User: Which surface of the Bacillota UPF0297 protein HAL01_05160 does this minibinder cover?

Target: MENMDQTMKFNFSEEPVETNVKDVLLTVYDALEEKGYHPINQIVGYLLSGDPAYIPRYKDARNLIRRLDRDELIEVLVKDFIDQHKEV

Starting binder: SSAAEELALLNGVLLVQKKKIERTRRRFAEKIMKEVKKEGDKKAIEAAEKIFSSPEAFVLGLMKALKSFLQ

In silico complex, binder last:
């Protein structure tokens, strides 16, 4: 039980999948912007190609975005588009 | 101005990744169209048809959705 205190308050509140995805994408967006890239272009390039070279290692952004399922990311974005464009 | 920037980003992504974009678009269209048709919401079906209508629409739709999702 020696390490329980060190890890006891580690992120126990799991947010819904969409919330966790948004937090990762915001961190990646900020890292891209700080490095002088166009964040939307780079993230979409990653999503559609699967090539992690679109995302810098700065602020651990490459590892963060790779932890998310790419198909799940695309699906979330498509469903958001659908929700926003359902009205005709 | 903003539309011109989106077009420039779209052209850059499409030029480099055209084959991967089309494969991804077709795969997600098959999956998502089945889901929205199962629910039967006509407005959702129409919106899904719009984003999957072409590789250009798919890239542009993802760019818009990502901008909105992050606001």
């Amino acid at each position: 039980m020696e390490n329980m205190d060190q890890t006891m308050k580690f992120n126990f509140s799991e947010e819904p999948v969409e919330t966790n995805v948004k937090d990762v994408l915001l961190t990646v967006y900020d890292a891209l912007e700080e490095k002088g890239y166009h964040p939307i272009n780079q993230i979409v390039g990653y999503l559609l190609s699967g090539d992690p070279a679109y995302i810098p290692r700065y602020k651990d952004a490459r590892n963060l975005i790779r932890r998310l399922d790419r198909d799940e990311l695309i699906e979330v974005l498509v469903k958001d588009f659908i929700d926003q464009h359902k009205e005709v | 101005s903003s539309a011109a920037e989106e077009l420039a980003l779209l052209n850059g992504v499409l030029l480099v990744q055209k084959k991967k974009i089309e494969r991804t678009r077709r795969r997600f269209a098959e999956k998502i169209m089945k889901e929205v048709k199962k629910e039967g919401d006509k407005k959702a079906i129409e919106a899904a048809e719009k984003i999957f209508s072409s590789p250009e629409a798919f890239v542009l739709g993802l760019m818009k959705a990502l901008k909105s999702f992050l606001q």

Advisor: It covers a largely hydrophobic, helical surface including target Leu25, Ile40, Val44, Leu48, Leu77 and Val78, bordered by charged Asp71, Glu75 and Lys79. All structures and binding outcomes here are computational estimates, not measurements. Each trial mutates the template, the best binder so far.

User: What happens with methionine 63 to aspartate and leucine 66 to glutamate?

Advisor: Predicted binding is greatly reduced. The original helix 3 residues cover target Ile40, Ile43, Val44 and Leu77, while neither acid keeps a stable contact. Burying charge on this nonpolar patch is probably costly.

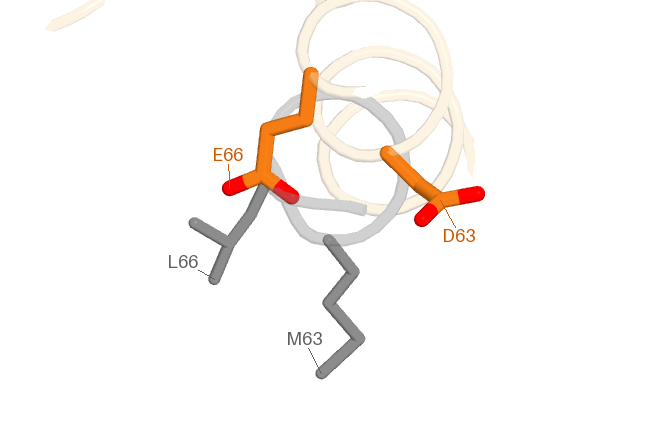
Methionine 63 to aspartate and leucine 66 to glutamate, with the old binder overlaid on the new pose (old side chains gray, new orange; target residues, blue in close-ups, are too distant to draw). Here and below, any dashes link polar atoms that lie close in one sampled model; a bond that most other predictions lack is treated as absent in the text.

User: And glutamine 17 to lysine with leucine 62 to proline?

Advisor: This ranks far worse, and no reliable bound arrangement emerges. Gln17 originally touches target Ser49, and Leu62 meets target Leu48 and Leu77. Proline may disrupt helix 3, though the mutations are not separated.

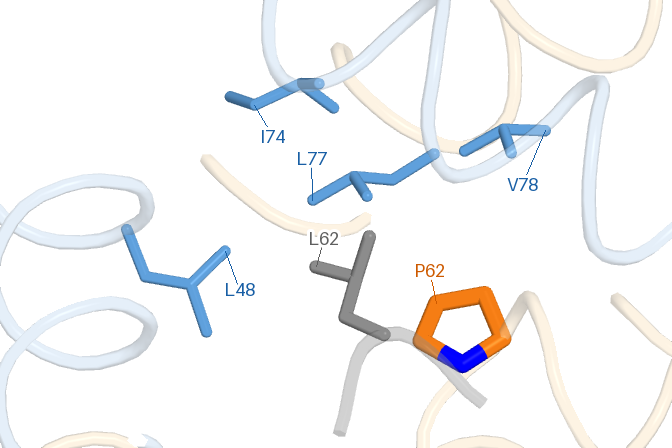
Leucine 62 to proline, overlaid on the earlier pose near target Leu48, Ile74, Leu77 and Val78.

User: What about isoleucine 21 to valine and leucine 66 to threonine?

Advisor: Predicted binding is improved, and this becomes the template. Val21 still touches target Leu48, while Thr66 keeps target Ile40 but gives up Ile43 and Leu77. Binder Leu62 now reaches target Leu47. Smaller side chains may let the helices settle closer, but the contacts offer no clear explanation.

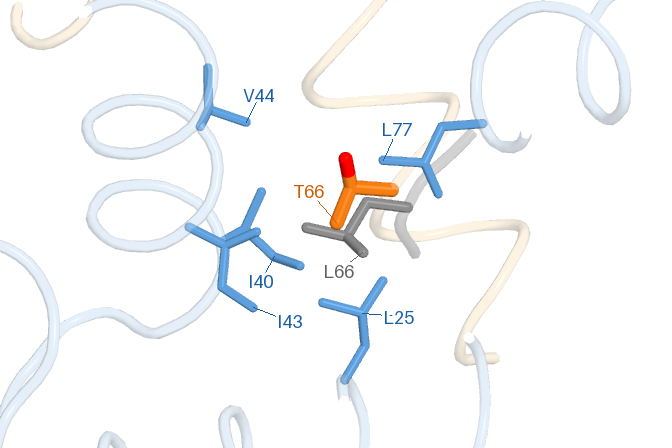
Leucine 66 to threonine beside target Leu25, Ile40, Ile43, Val44 and Leu77.

User: Glutamine 17 to histidine and lysine 64 to arginine?

Advisor: Predicted binding is essentially unchanged, so the template stays. His17 keeps target Ser49 and adds a hydrogen bond to Tyr54, while Arg64 only grazes target Phe81, which lysine rests against.

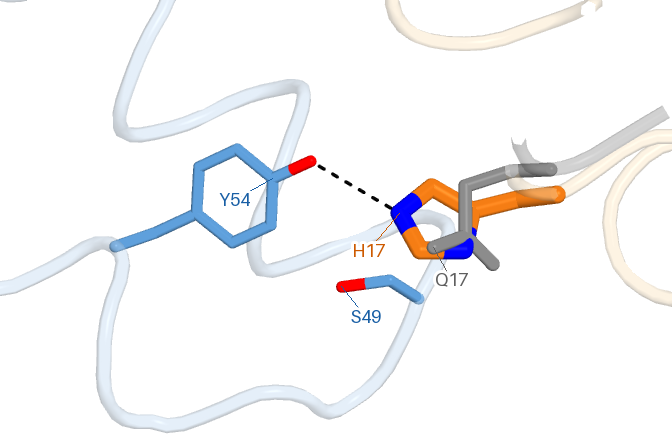
Glutamine 17 to histidine beside target Ser49 and Tyr54.

User: How do phenylalanine 28 to tyrosine, glutamate 35 to leucine and alanine 48 to valine fare?

Advisor: They bring a large predicted loss. Tyr28 gains hydrogen bonds to target Asp71 but leaves Glu75, and Val48 still meets target Ile82. Leu35 cannot form glutamate's salt bridge with target Lys79, one plausible cost.

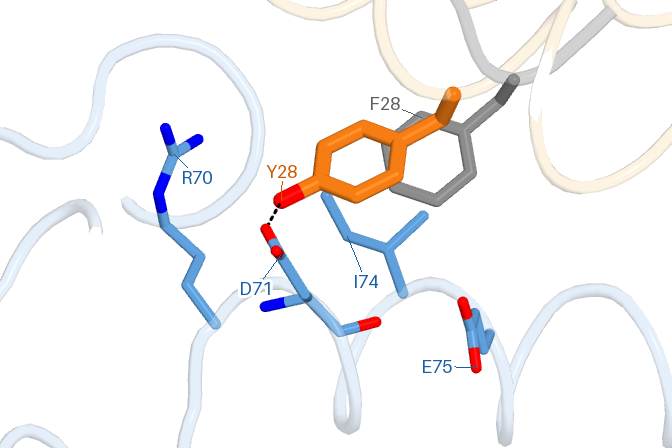
Phenylalanine 28 to tyrosine near target Arg70, Asp71, Ile74 and Glu75.

User: Phenylalanine 28 to methionine with leucine 62 to serine?

Advisor: The pair ranks about level with the template and is not kept. Met28 preserves contact with target Asp71, Ile74 and Glu75. Ser62 retains only Leu48 from leucine's hydrophobic patch on the target. New hydrogen bonds elsewhere, including binder Gln17 to target Asp51, may compensate.

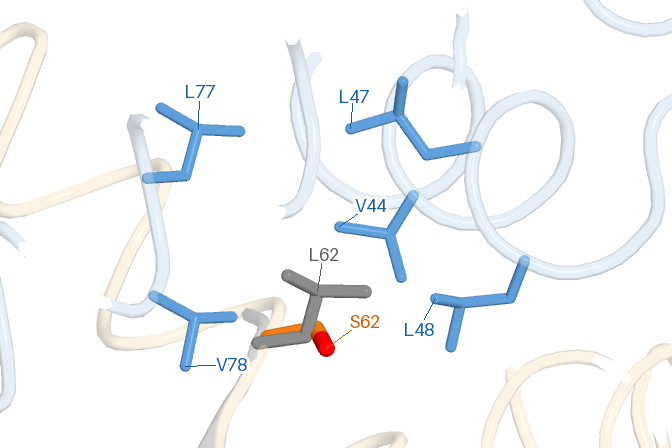
Leucine 62 to serine beside target Val44, Leu47, Leu48, Leu77 and Val78.

User: What if phenylalanine 28 to methionine accompanies aspartate 41 to proline?

Advisor: That is predicted to bind much more weakly. Both positions lose their hold, including the hydrogen bond from loop residue Asp41 to the backbone of target Glu87. Since Met28 is tolerated alongside Ser62, the likelier cause is proline reshaping the loop.

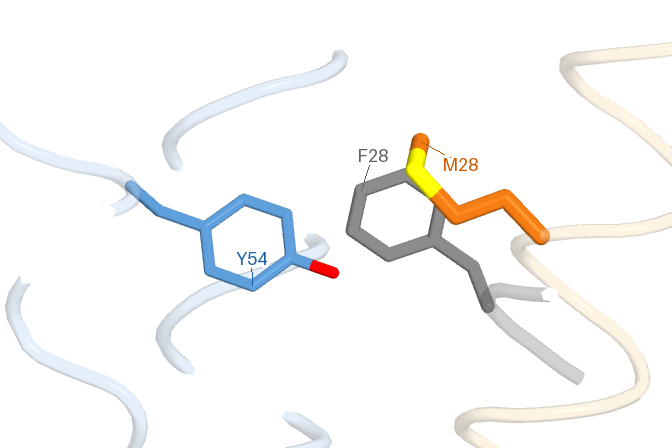
Phenylalanine 28 to methionine, with the old binder overlaid on the new pose and target Tyr54 drawn.

User: Leucine 9 to serine, leucine 62 to tryptophan and phenylalanine 69 to tyrosine?

Advisor: Together they are computed to be strongly unfavorable. Ser9 nearly loses target Asn41, while Trp62 spreads onto target Ile74 and Val78. Tyr69 hydrogen-bonds to the backbone of target Glu18 but leaves Val76 and Asp80. The larger rings may crowd the interface.

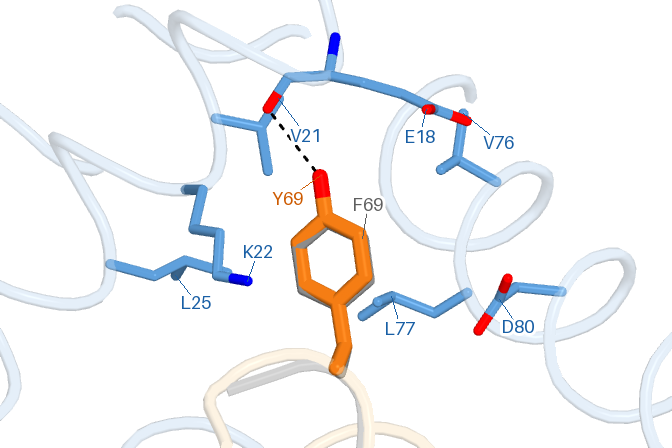
Phenylalanine 69 to tyrosine among target Glu18, Val21, Lys22, Leu25, Val76, Leu77 and Asp80.

User: And methionine 63 to leucine with lysine 67 to valine?

Advisor: Predicted binding holds steady, and the template stands. Leu63 covers target Ile40 and Val44 as methionine does, and Val67 replaces lysine against Ile40. Nonpolar contact seems to matter more here than exact shape.

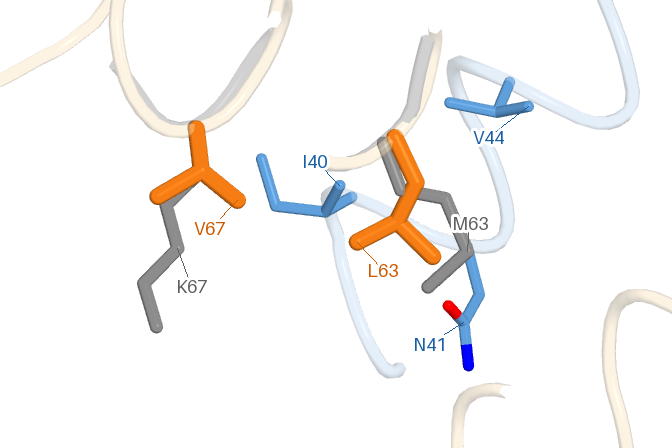
Methionine 63 to leucine and lysine 67 to valine near target Ile40, Asn41 and Val44.

User: What of phenylalanine 28 to aspartate, glutamate 39 to aspartate and alanine 44 to threonine?

Advisor: This variant ranks worse. Asp28 barely reaches target Ile74 and Glu75, and brings negative charge to an acidic area. The shorter Asp39 loses the salt bridge to target Lys86. Thr44 shifts from Lys86 to a hydrogen bond with target His85, apparently too little compensation.

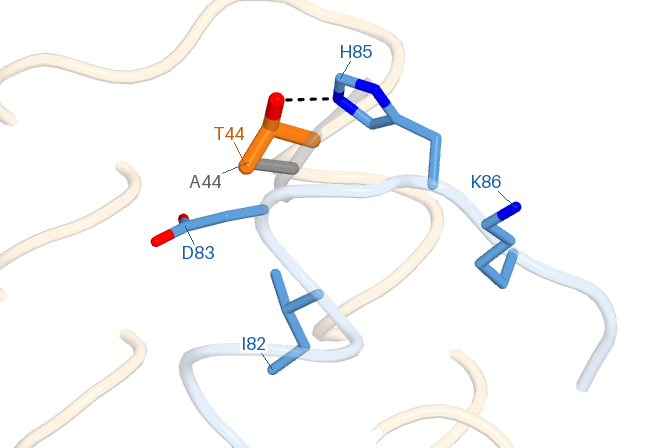
Alanine 44 to threonine near target Ile82, Asp83, His85 and Lys86.

User: Leucine 9 to phenylalanine, glutamine 17 to histidine and phenylalanine 28 to leucine?

Advisor: These give a predicted gain, and all enter the template. Phe9 extends beyond target Asn41 to Val44 and Gly45, and His17 again hydrogen-bonds to target Tyr54. Leu28 releases target Asp71 but keeps Ile74 and Glu75, while binder Thr24 and Leu62 now reach Ile74. Broader nonpolar coverage may help, though no mutation is isolated.

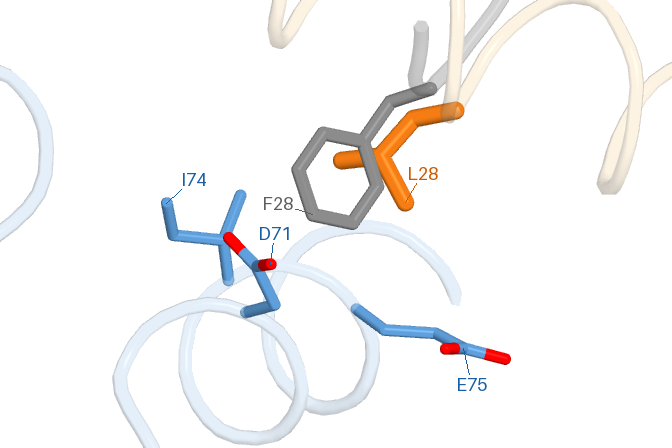
Phenylalanine 28 to leucine beside target Asp71, Ile74 and Glu75.

User: How about valine 21 to tyrosine and lysine 43 to tyrosine?

Advisor: Predicted binding is reduced. The tyrosines keep their predecessors' target partners, Leu48 and Glu87 respectively, while binder Met63 loses target Ile40. The added bulk may shift the helices, but the contacts leave the cause unclear.

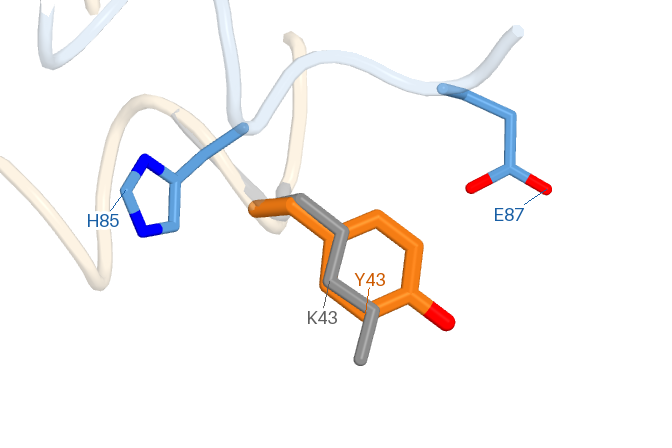
Lysine 43 to tyrosine near target His85 and Glu87.

User: Lysine 20 to arginine and lysine 64 to histidine?

Advisor: There is no clear predicted change, so neither is adopted. Arg20 preserves the hydrogen bond to the backbone of target Ser49 but approaches the similarly charged target Arg70. His64 mostly withdraws from target Phe81.

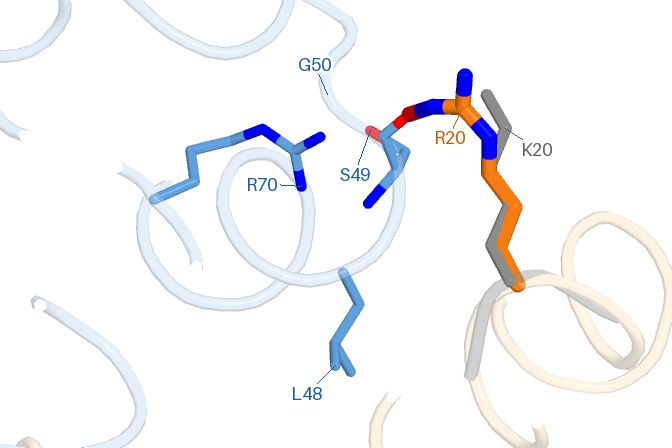
Lysine 20 to arginine near target Leu48, Ser49, Gly50 and Arg70.

User: What comes of phenylalanine 9 to tryptophan, isoleucine 51 to asparagine and leucine 62 to threonine?

Advisor: The design ranks far worse, with no trustworthy complex predicted. In the template, these positions cover target residues including Val44, Leu48, Leu77 and Val78. Making two of them polar may weaken that hydrophobic seam, although serine at 62 is tolerated in an earlier variant.

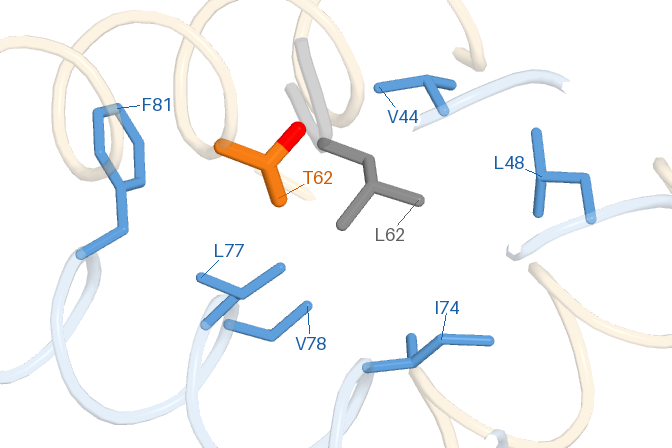
Leucine 62 to threonine, overlaid on the earlier pose near target Val44, Leu48, Ile74, Leu77, Val78 and Phe81.

User: Phenylalanine 9 to leucine, phenylalanine 52 to valine and lysine 64 to arginine?

Advisor: The combination is predicted to bind more weakly. Leu9 keeps target Asn41 but loses Val44 and Gly45. Val52 loses phenylalanine's faint contact with target Val78 and Ile82, while Arg64 still meets target Phe81. This is consistent with Phe9 helping, without proving it.

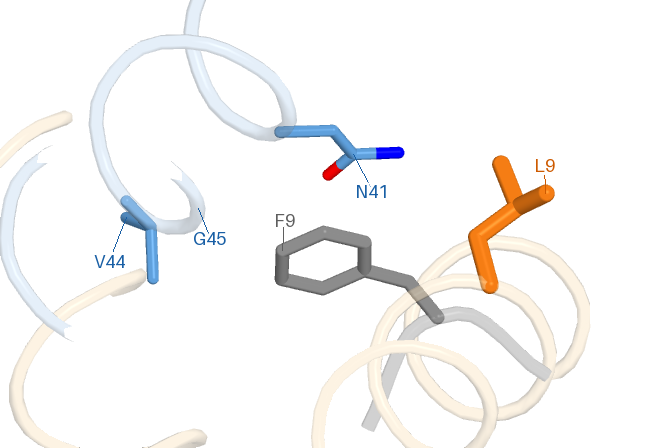
Phenylalanine 9 to leucine beside target Asn41, Val44 and Gly45.

User: And lysine 20 to glutamate, leucine 28 to phenylalanine and isoleucine 32 to proline?

Advisor: Predicted binding is sharply reduced. Glu20 trades its hydrogen bond with target Ser49 for a salt bridge to Arg70, and Phe28 regains target Asp71. Pro32 loses target Val78 and Lys79 and may distort helix 1.

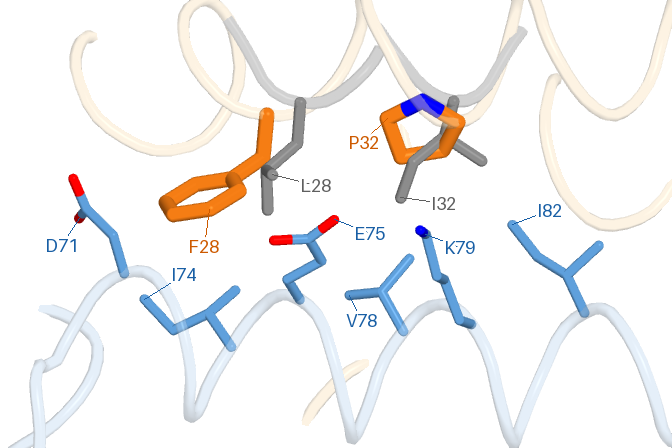
Leucine 28 to phenylalanine and isoleucine 32 to proline near target Asp71, Ile74, Glu75, Val78, Lys79 and Ile82.

User: Leucine 62 to tryptophan with phenylalanine 69 to arginine?

Advisor: The result is a large predicted loss. Trp62 adds target Leu47 and Val78. Arg69 forms salt bridges with target Glu18 and Asp80 but abandons the pocket lined by Val21, Leu25, Val76 and Leu77. Emptying it is probably costly, though both Trp62 variants also change position 69, so the effects cannot be separated.

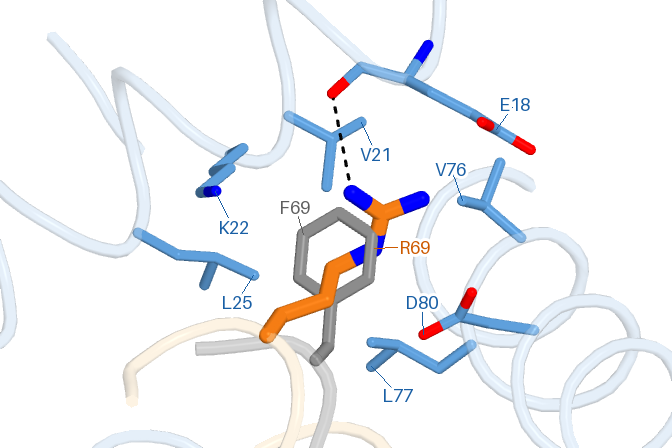
Phenylalanine 69 to arginine among target Glu18, Val21, Lys22, Leu25, Val76, Leu77 and Asp80.

User: Which design is best overall, and what does this target want?

Advisor: The best carries Phe9, His17, Val21, Leu28 and Thr66, and ranks better than the start, with a confidently predicted interface.

Final binder: SSAAEELAFLNGVLLVHKKKVERTRRRLAEKIMKEVKKEGDKKAIEAAEKIFSSPEAFVLGLMKATKSFLQ

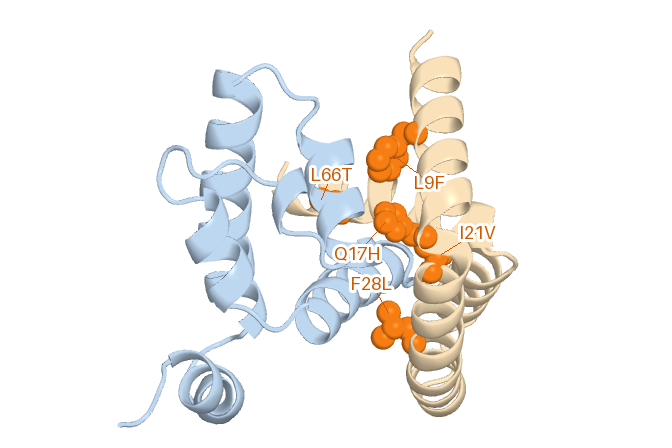
The final complex, with the target pale blue, the binder pale orange and side chains that differ from the start as orange spheres.

The predictions favor nonpolar coverage from helix 3: Phe69 in the pocket by target Val21 and Leu25, leucine at 62 against target Leu48 and Leu77, and methionine or leucine at 63 over target Ile40 and Val44. The smaller threonine suits 66.

Elsewhere on the binder, they favor Phe9 over target Val44 and Gly45, compact Val21 and Leu28, and Ile32 and Ile51 against target Val78. At the rim, the best design keeps salt bridges from Arg27, Lys31, Glu35 and Glu39 to target Asp71, Glu75, Lys79 and Lys86, respectively.

Because the mutations come in groups, individual effects remain inferences. The predictions disfavor variants with acids at 28, 63 or 66, prolines at 32, 41 or 62, or polar bonds gained at the expense of the Phe69 pocket.